Researcher: The target is a probable phosphoglycerate mutase from Actinomycetes.

Target sequence: MTTVLLVRHGQSTWNAAGLMQGQTAHVPLSELGHEQARAAAAELRELRPGAMVASDLHRAVQTAEHCMAATGRRFTTTPALREQGYGVLEGRPSRELWDVVDWTDVHWAAQGGESLAQLHARVAGYLSDLQAAPPADVVALVTHGDTIRAAQAVVAGHGPEAMPHTTPHNGSITRLEL

Starting minibinder sequence: LPGRTKEQARAQSERTLGISKEEIAYNTAQKEKAAKMKDQELGSRLVEKYDDIIRALYIIKGESEKILAELAQ

Predicted complex (target, then binder):
């Protein structure tokens, strides 16, 4: 049995500005995001992860650096933990997405992006690989809001149509058992 | 940043600068509407929200301008 601790990165500058990020790589944490990441790191230290893996997107790497400083645990990165790709919508105001997305269409994707079904499949594949060869009994995964929603569905044995509607807050830690 | 050329960084920064200017104007107008609401308590909370967003957009605008200035050297 493997415990995964899913850490949503701290607030990014685009979170604060209401801009869609997706897989845009360069977006840093805001000042509040660094505070949130330090708080998450302190919480994570008490949970004593034996391994840490982060999304390779800058906001996740910055959060993982705070977690490494607090826990003493080095981390590796992977694109498998990236946020849902929004392609051509990346950088647009998030309010524009609410007018476009059909929550019941798990196959819809912006040009150059990912559908919910593709996100769910990517996360399912990663968690399956992790379960088959866990680097530790407790693994911290520094990742993104929609990726955590997908992970919750995968662990519950649900498809993309049943992904939770609530996105964990920036800096939160979600515990799942694989 | 890995995998990003100077031309890619310029294009991304120009696009982000343009969007930040548009969004500052949009959120300033929304703040102005919120300030005029009859429900003064809700109006005040919305003004604070738009101020926070506008502040974040000015930071993004300034970062984009700095990158473009550095790339012009």
């Amino acid at each position: 049995m493997t415990t995964v601790l899913l850490v949503r990165h701290g607030q990014s500058t685009w979170n604060a500005a209401g801009l869609m990020q997706g897989q845009t790589a360069h977006v840093p944490l805001s000042e509040l995001g660094h505070e949130q990441a330090r708080a998450a790191a302190a919480e994570l230290r008490e949970l004593r992860p034996g391994a840490m893996v982060a999304s390779d997107l800058h906001r996740a790497v910055q959060t993982a650096e705070h977690c490494m400083a607090a826990t003493g645990r080095r981390f590796t990165t992977t694109p498998a933990l990236r946020e849902q790709g929004y392609g051509v919508l990346e950088g647009r105001p998030s309010r524009e997405l609410w007018d476009v997305v059909d929550w019941t269409d798990v196959h819809w994707a912006a040009q150059g992006g990912e559908s919910l079904a593709q996100l769910h499949a990517r996360v399912a594949g990663y968690l399956s690989d992790l379960q088959a060869a866990p680097p530790a009994d407790v693994v911290a995964l520094v990742t993104h809001g929609d990726t955590i929603r997908a992970a919750q569905a995968v662990v519950a044995g649900h498809g993309p149509e049943a992904m939770p509607h609530t996105t964990p807050h920036n800096g939160s830690i979600t515990r799942l058992e694989l | 940043l890995p995998g990003r050329t100077k031309e890619q960084a310029r294009a991304q920064s120009e696009r982000t600068l343009g969007i930040s200017k548009e969004e500052i104007a949009y959120n300033t107008a929304q703040k102005e509407k919120a300030a005029k609401m009859k429900d003064q308590e809700l109006g005040s909370r919305l003004v604070e929200k738009y101020d926070d967003i506008i502040r974040a957009l000015y930071i993004i605008k300034g970062e984009s301008e700095k990158i473009l200035a550095e790339l012009a050297q």

Modeller: All the structures and binding outcomes here are computed, and none is measured.

Researcher: Does the first trial, I19T with Y26W, make this a better binder?

Modeller: No, it is predicted to be a far worse one. In the parent sequence, both positions lie on helix 1, where I19 grazes target L19, G91 and R92, and Y26 rests against target R95. The variant has no reliable pose. A smaller, polar threonine or a bulkier tryptophan could each spoil the fit, and this trial cannot separate them.

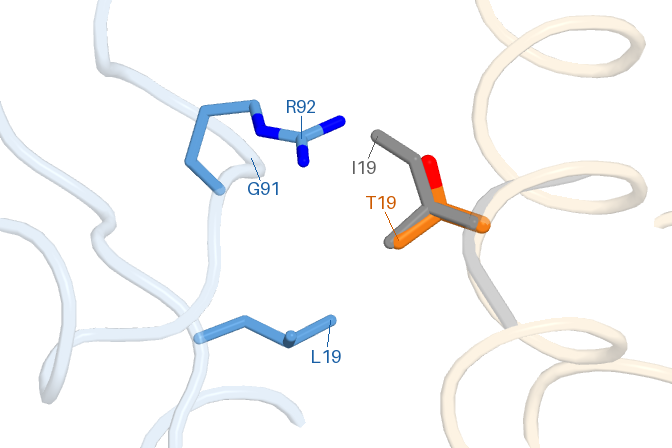
I19T is overlaid on the parent pose near target L19, G91 and R92, with the old side chain gray, the new one orange and target residues blue. In every panel, a dashed line is a polar contact in that particular model; the discussion ignores those that don't recur across predictions.

Researcher: Does binding get worse or better with I19Y and I60H?

Modeller: Far worse, according to the prediction. Binder I60, on helix 2, sits against target W14, and histidine may be too polar a partner for that ring. Tyrosine might also crowd binder position 19. With no dependable placement for the variant, either explanation remains open.

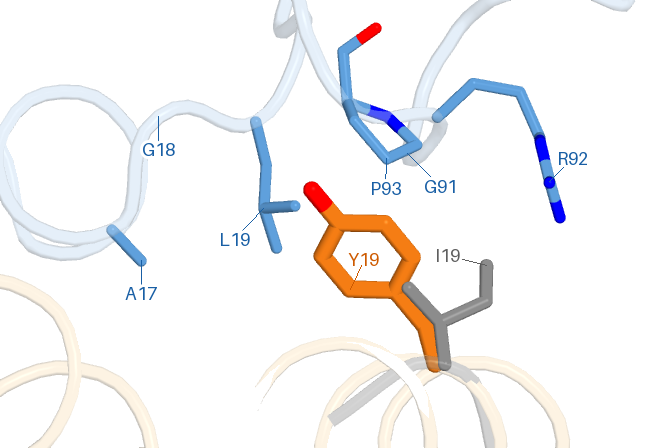
I19Y is overlaid on the parent pose near target A17, L19, G91 and R92.

Researcher: Assess whether Q12L with A56V damages binding.

Modeller: It does; predicted binding suffers badly, and the pose becomes uncertain. In the parent sequence, Q12 on helix 1 only brushes target H26, while A56 on helix 2 nestles against the target helix at A16 and A17. Branched valine may need more room than alanine has there, though leucine could also be responsible.

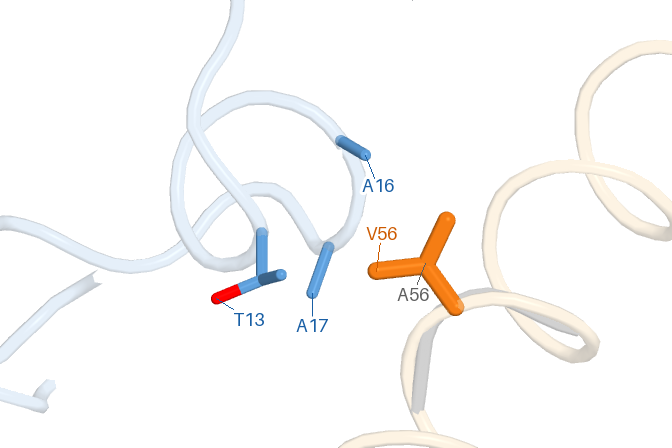
A56V is overlaid on the parent pose beside target T13, A16 and A17.

Researcher: Is L1T expected to increase affinity?

Modeller: No; a large decrease is expected. L1, in the binder's opening loop, lies against target H26. Threonine alone is enough to leave the binder without a clear pose, which suggests that leucine's larger nonpolar surface matters against the histidine ring.

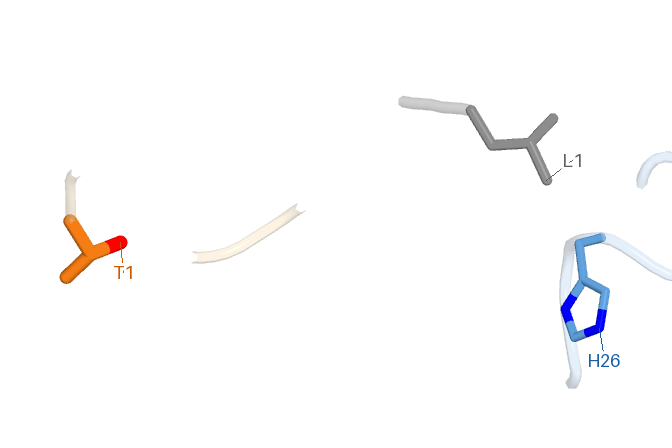
L1T is overlaid on the parent pose beside target H26.

Researcher: Is the I19V variant predicted to be the better binder?

Modeller: No, it is predicted to be far worse, with no convincing pose. Valine is just one carbon smaller, and the original contacts with target L19, G91 and R92 are too light to explain so large a loss.

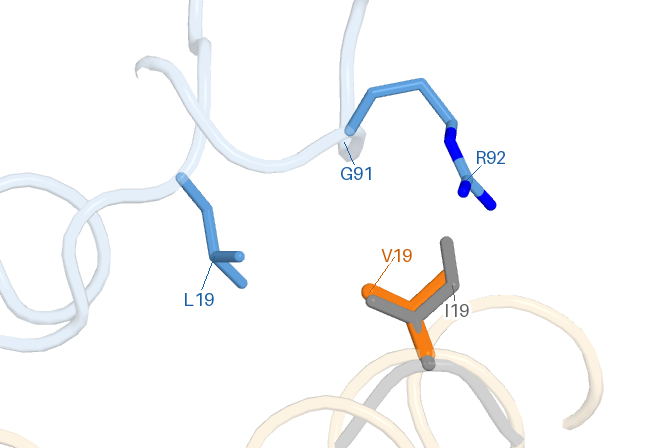
I19V is overlaid on the parent pose near target L19, G91 and R92.

Researcher: Briefly: I19M with E22W, and binding?

Modeller: The pair greatly impairs modelled binding. Flexible methionine replaces branched isoleucine, while a large neutral ring replaces E22, which skims target R92 from helix 1. That could remove a weak attraction to the arginine, but the variant cannot be placed reliably, and neither substitution is isolated.

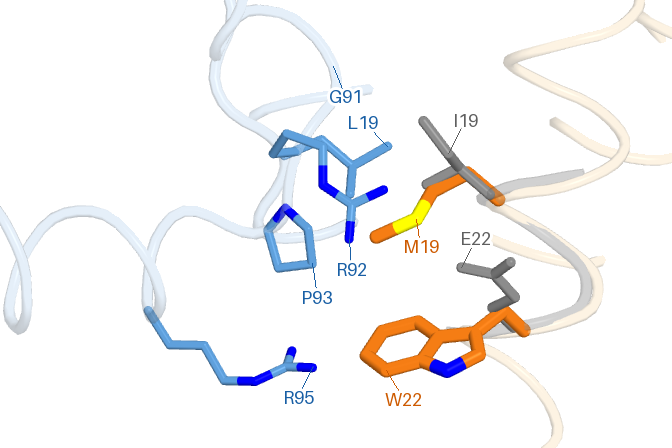
I19M and E22W are overlaid on the parent pose near target L19, G91, R92, P93 and R95.

Researcher: Do E23Q and I60N make this a better binder?

Modeller: No, a far worse one in the prediction, with no settled pose. Binder E23, on helix 1, lies against target P93 and forms a salt bridge with target R95. Glutamine keeps roughly the shape but loses the charge, while asparagine offers target W14 a polar amide in place of hydrocarbon. Either could be costly.

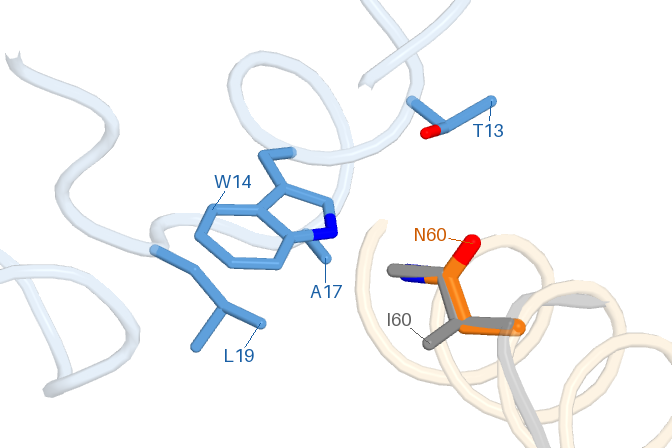
I60N is overlaid on the parent pose near target T13, W14, A17 and L19.

Researcher: Can you tell me whether binding gets worse or better with A56W and L57F?

Modeller: Much worse is the expectation. In the parent sequence, A56 meets target A16 and A17, and its helix 2 neighbour L57 also meets A17. The aromatic rings may hold the helices apart, although there is no trustworthy pose to confirm it.

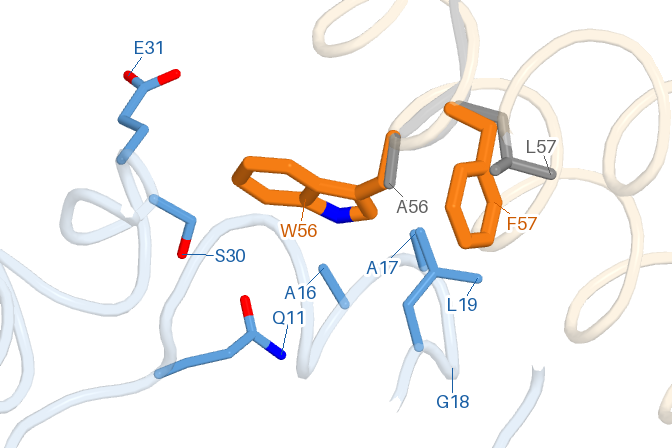
A56W and L57F are overlaid on the parent pose near target A16, A17, G18 and L19.

Researcher: Assess whether R4V with E22I damages binding.

Modeller: It does; computed binding suffers severely, and no clear pose emerges. R4, in the binder's opening loop, only grazes target H26, as binder E22 does target R92. Both charged residues become branched and nonpolar, but such faint contacts do not account for the result.

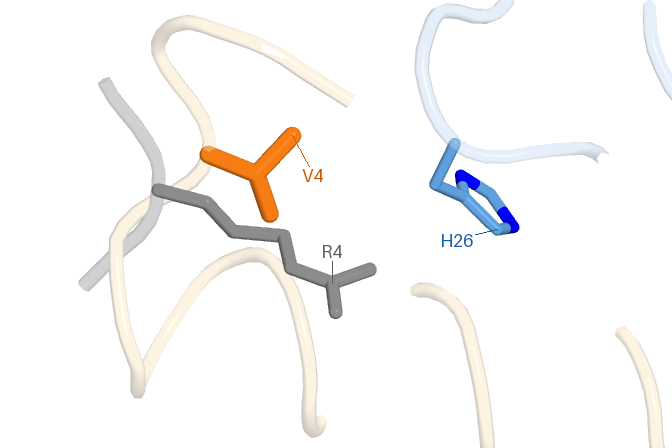
R4V is overlaid on the parent pose beside target H26.

Researcher: Is R4Y with Q12F expected to increase affinity?

Modeller: Yes, an increase is expected. Both old side chains merely brush target H26. Now binder Y4 rests against that histidine, and binder F12 against target W14 and T24. Broad aromatic faces probably cover this surface better than flexible polar side chains do, though neither substitution can take the credit alone. Both enter the parent sequence.

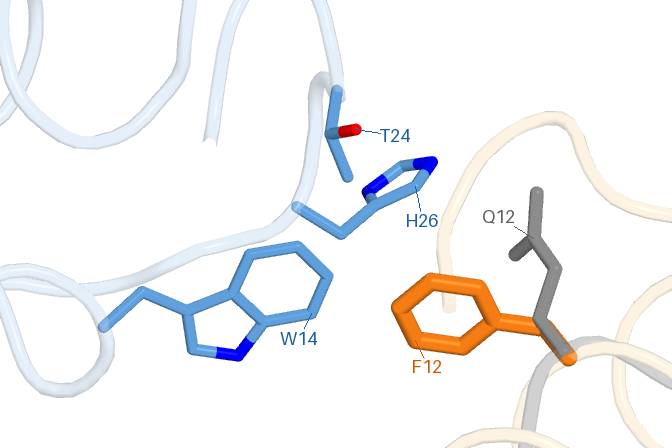
Q12F is shown with target W14, T24 and H26.

Researcher: Is the L1Q variant predicted to be the better binder here?

Modeller: No, it is predicted to be worse. Glutamine keeps leucine's contact with target H26 and even adds hydrogen bonds to that residue, including to its backbone, so the contacts alone do not explain the decline. The bonds may fail to repay the cost of taking an amide out of water. As with threonine, a polar replacement fares worse, and L1 stays.

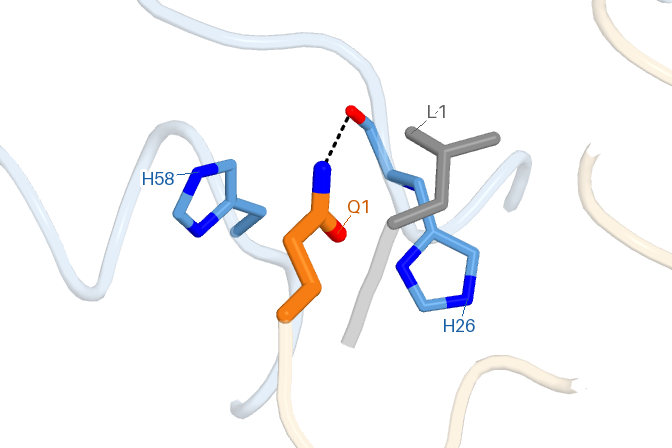
L1Q is shown near target H26 and H58, with the parent binder overlaid on the new pose.

Researcher: Briefly: T16M and binding?

Modeller: It greatly improves predicted binding. Binder T16, on helix 1, hardly reaches target W14, whereas methionine lies against both W14 and G91 of the target. Its longer, flexible, nonpolar side chain plausibly fills the space between the tryptophan and the loop. M16 joins Y4 and F12 in the parent sequence.

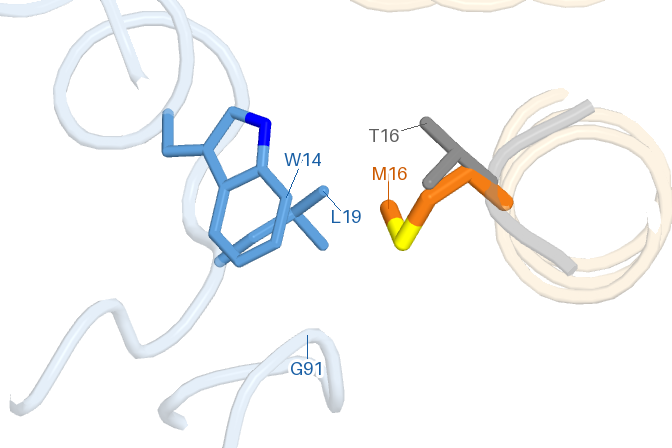
T16M is shown with target W14, L19 and G91.

Researcher: Does A56I make this a better binder?

Modeller: No, it is modelled as a far worse one. Alanine meets target A16 and A17, while isoleucine meets target T13 and A16, and binder I60 loses its contact with target W14. The extra bulk probably disturbs the seating of helix 2. That also fits the valine and tryptophan variants, but here the substitution is isolated. A56 stays.

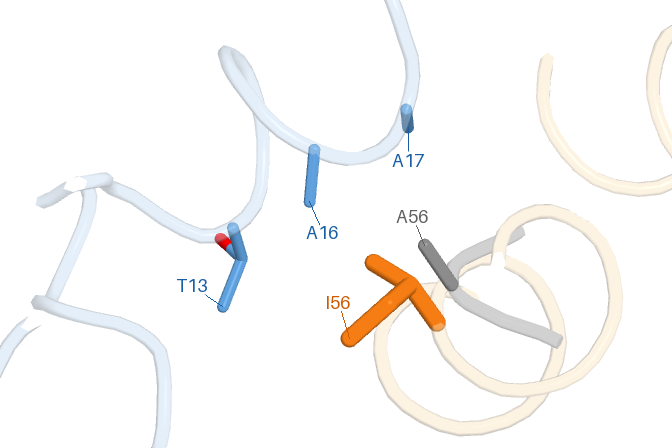
A56I is shown with target T13, A16 and A17.

Researcher: Does binding get worse or better with R15D?

Modeller: Far worse, by prediction. In the parent sequence, R15 reaches from helix 1 to hydrogen-bond with the backbone of target V88 and E90. Aspartate makes no lasting target contact, presumably because it is short and cannot donate hydrogen bonds to backbone carbonyls. Binder Y4 also loses target H26, and binder F12 loses target T24. R15 is kept.

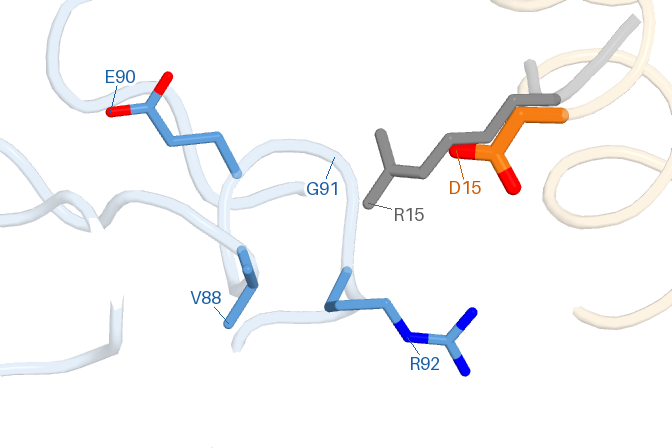
R15D is shown with target V88, E90, G91 and R92.

Researcher: Assess whether E23L with L57V damages binding.

Modeller: It does; predicted binding suffers. Leucine removes a negative charge close to target E96, but gives up the salt bridge to target R95 and the contact with P93. The pose shifts, with binder L23 and V57 both against target A17. Binder R55 gains a salt bridge to target E31, binder A56 gains target T13, and binder R15 trades its backbone bond at target E90 for one at G91. Meanwhile, binder Y4 and F12 lose target H26 and T24, respectively. The gains apparently do not cover the losses, and neither substitution can be blamed alone.

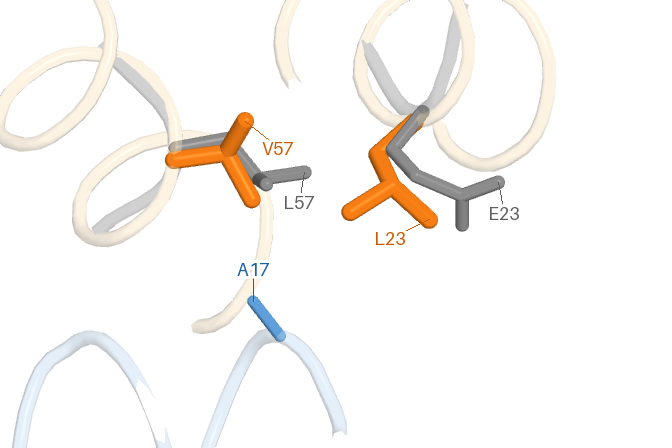
E23L and L57V are shown near target A17, with the parent binder overlaid on the new pose.

Researcher: Which design is best overall?

Modeller: The one carrying R4Y, Q12F and T16M. It is predicted to bind far better than the start, and its interface is modelled with confidence.

Final sequence: LPGYTKEQARAFSERMLGISKEEIAYNTAQKEKAAKMKDQELGSRLVEKYDDIIRALYIIKGESEKILAELAQ

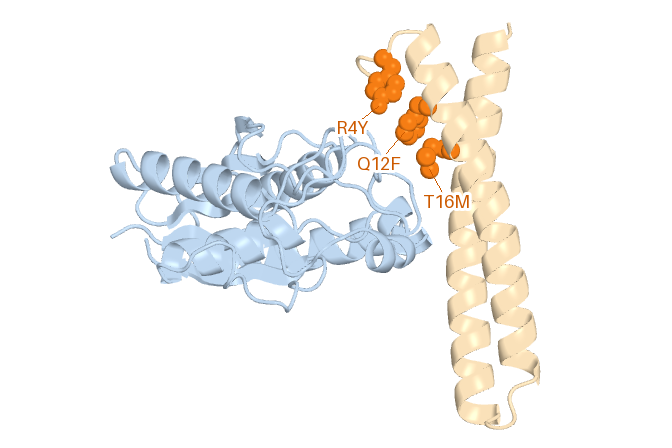
The whole final complex is shown with the target pale blue, the binder pale orange and the R4Y, Q12F and T16M side chains as orange spheres.

Researcher: What does this target want from a binder?

Modeller: The predictions favor nonpolar cover around target W14, supplied by the binder's aromatic F12, long, flexible M16 and branched I60. Beside target H26, they favor nonpolar L1 and aromatic Y4 on the binder, although the benefit of Y4 and F12 is seen only as a pair.

Along the target stretch from V88 to R95, they favor a long hydrogen-bond donor, binder R15, for the backbone, and isoleucine at binder position 19, which rests against target R92 in the final design. The best design also keeps acidic E23 and aromatic Y26 against target R95, though these are changed only alongside other positions.

Against target A16 and A17, the predictions favor a small alanine at binder position 56, with nonpolar I53 and L57 beside it. On the binder, they argue against added bulk at 56, polar residues at 1, a short acid at 15, and even the modest trim to valine at 19.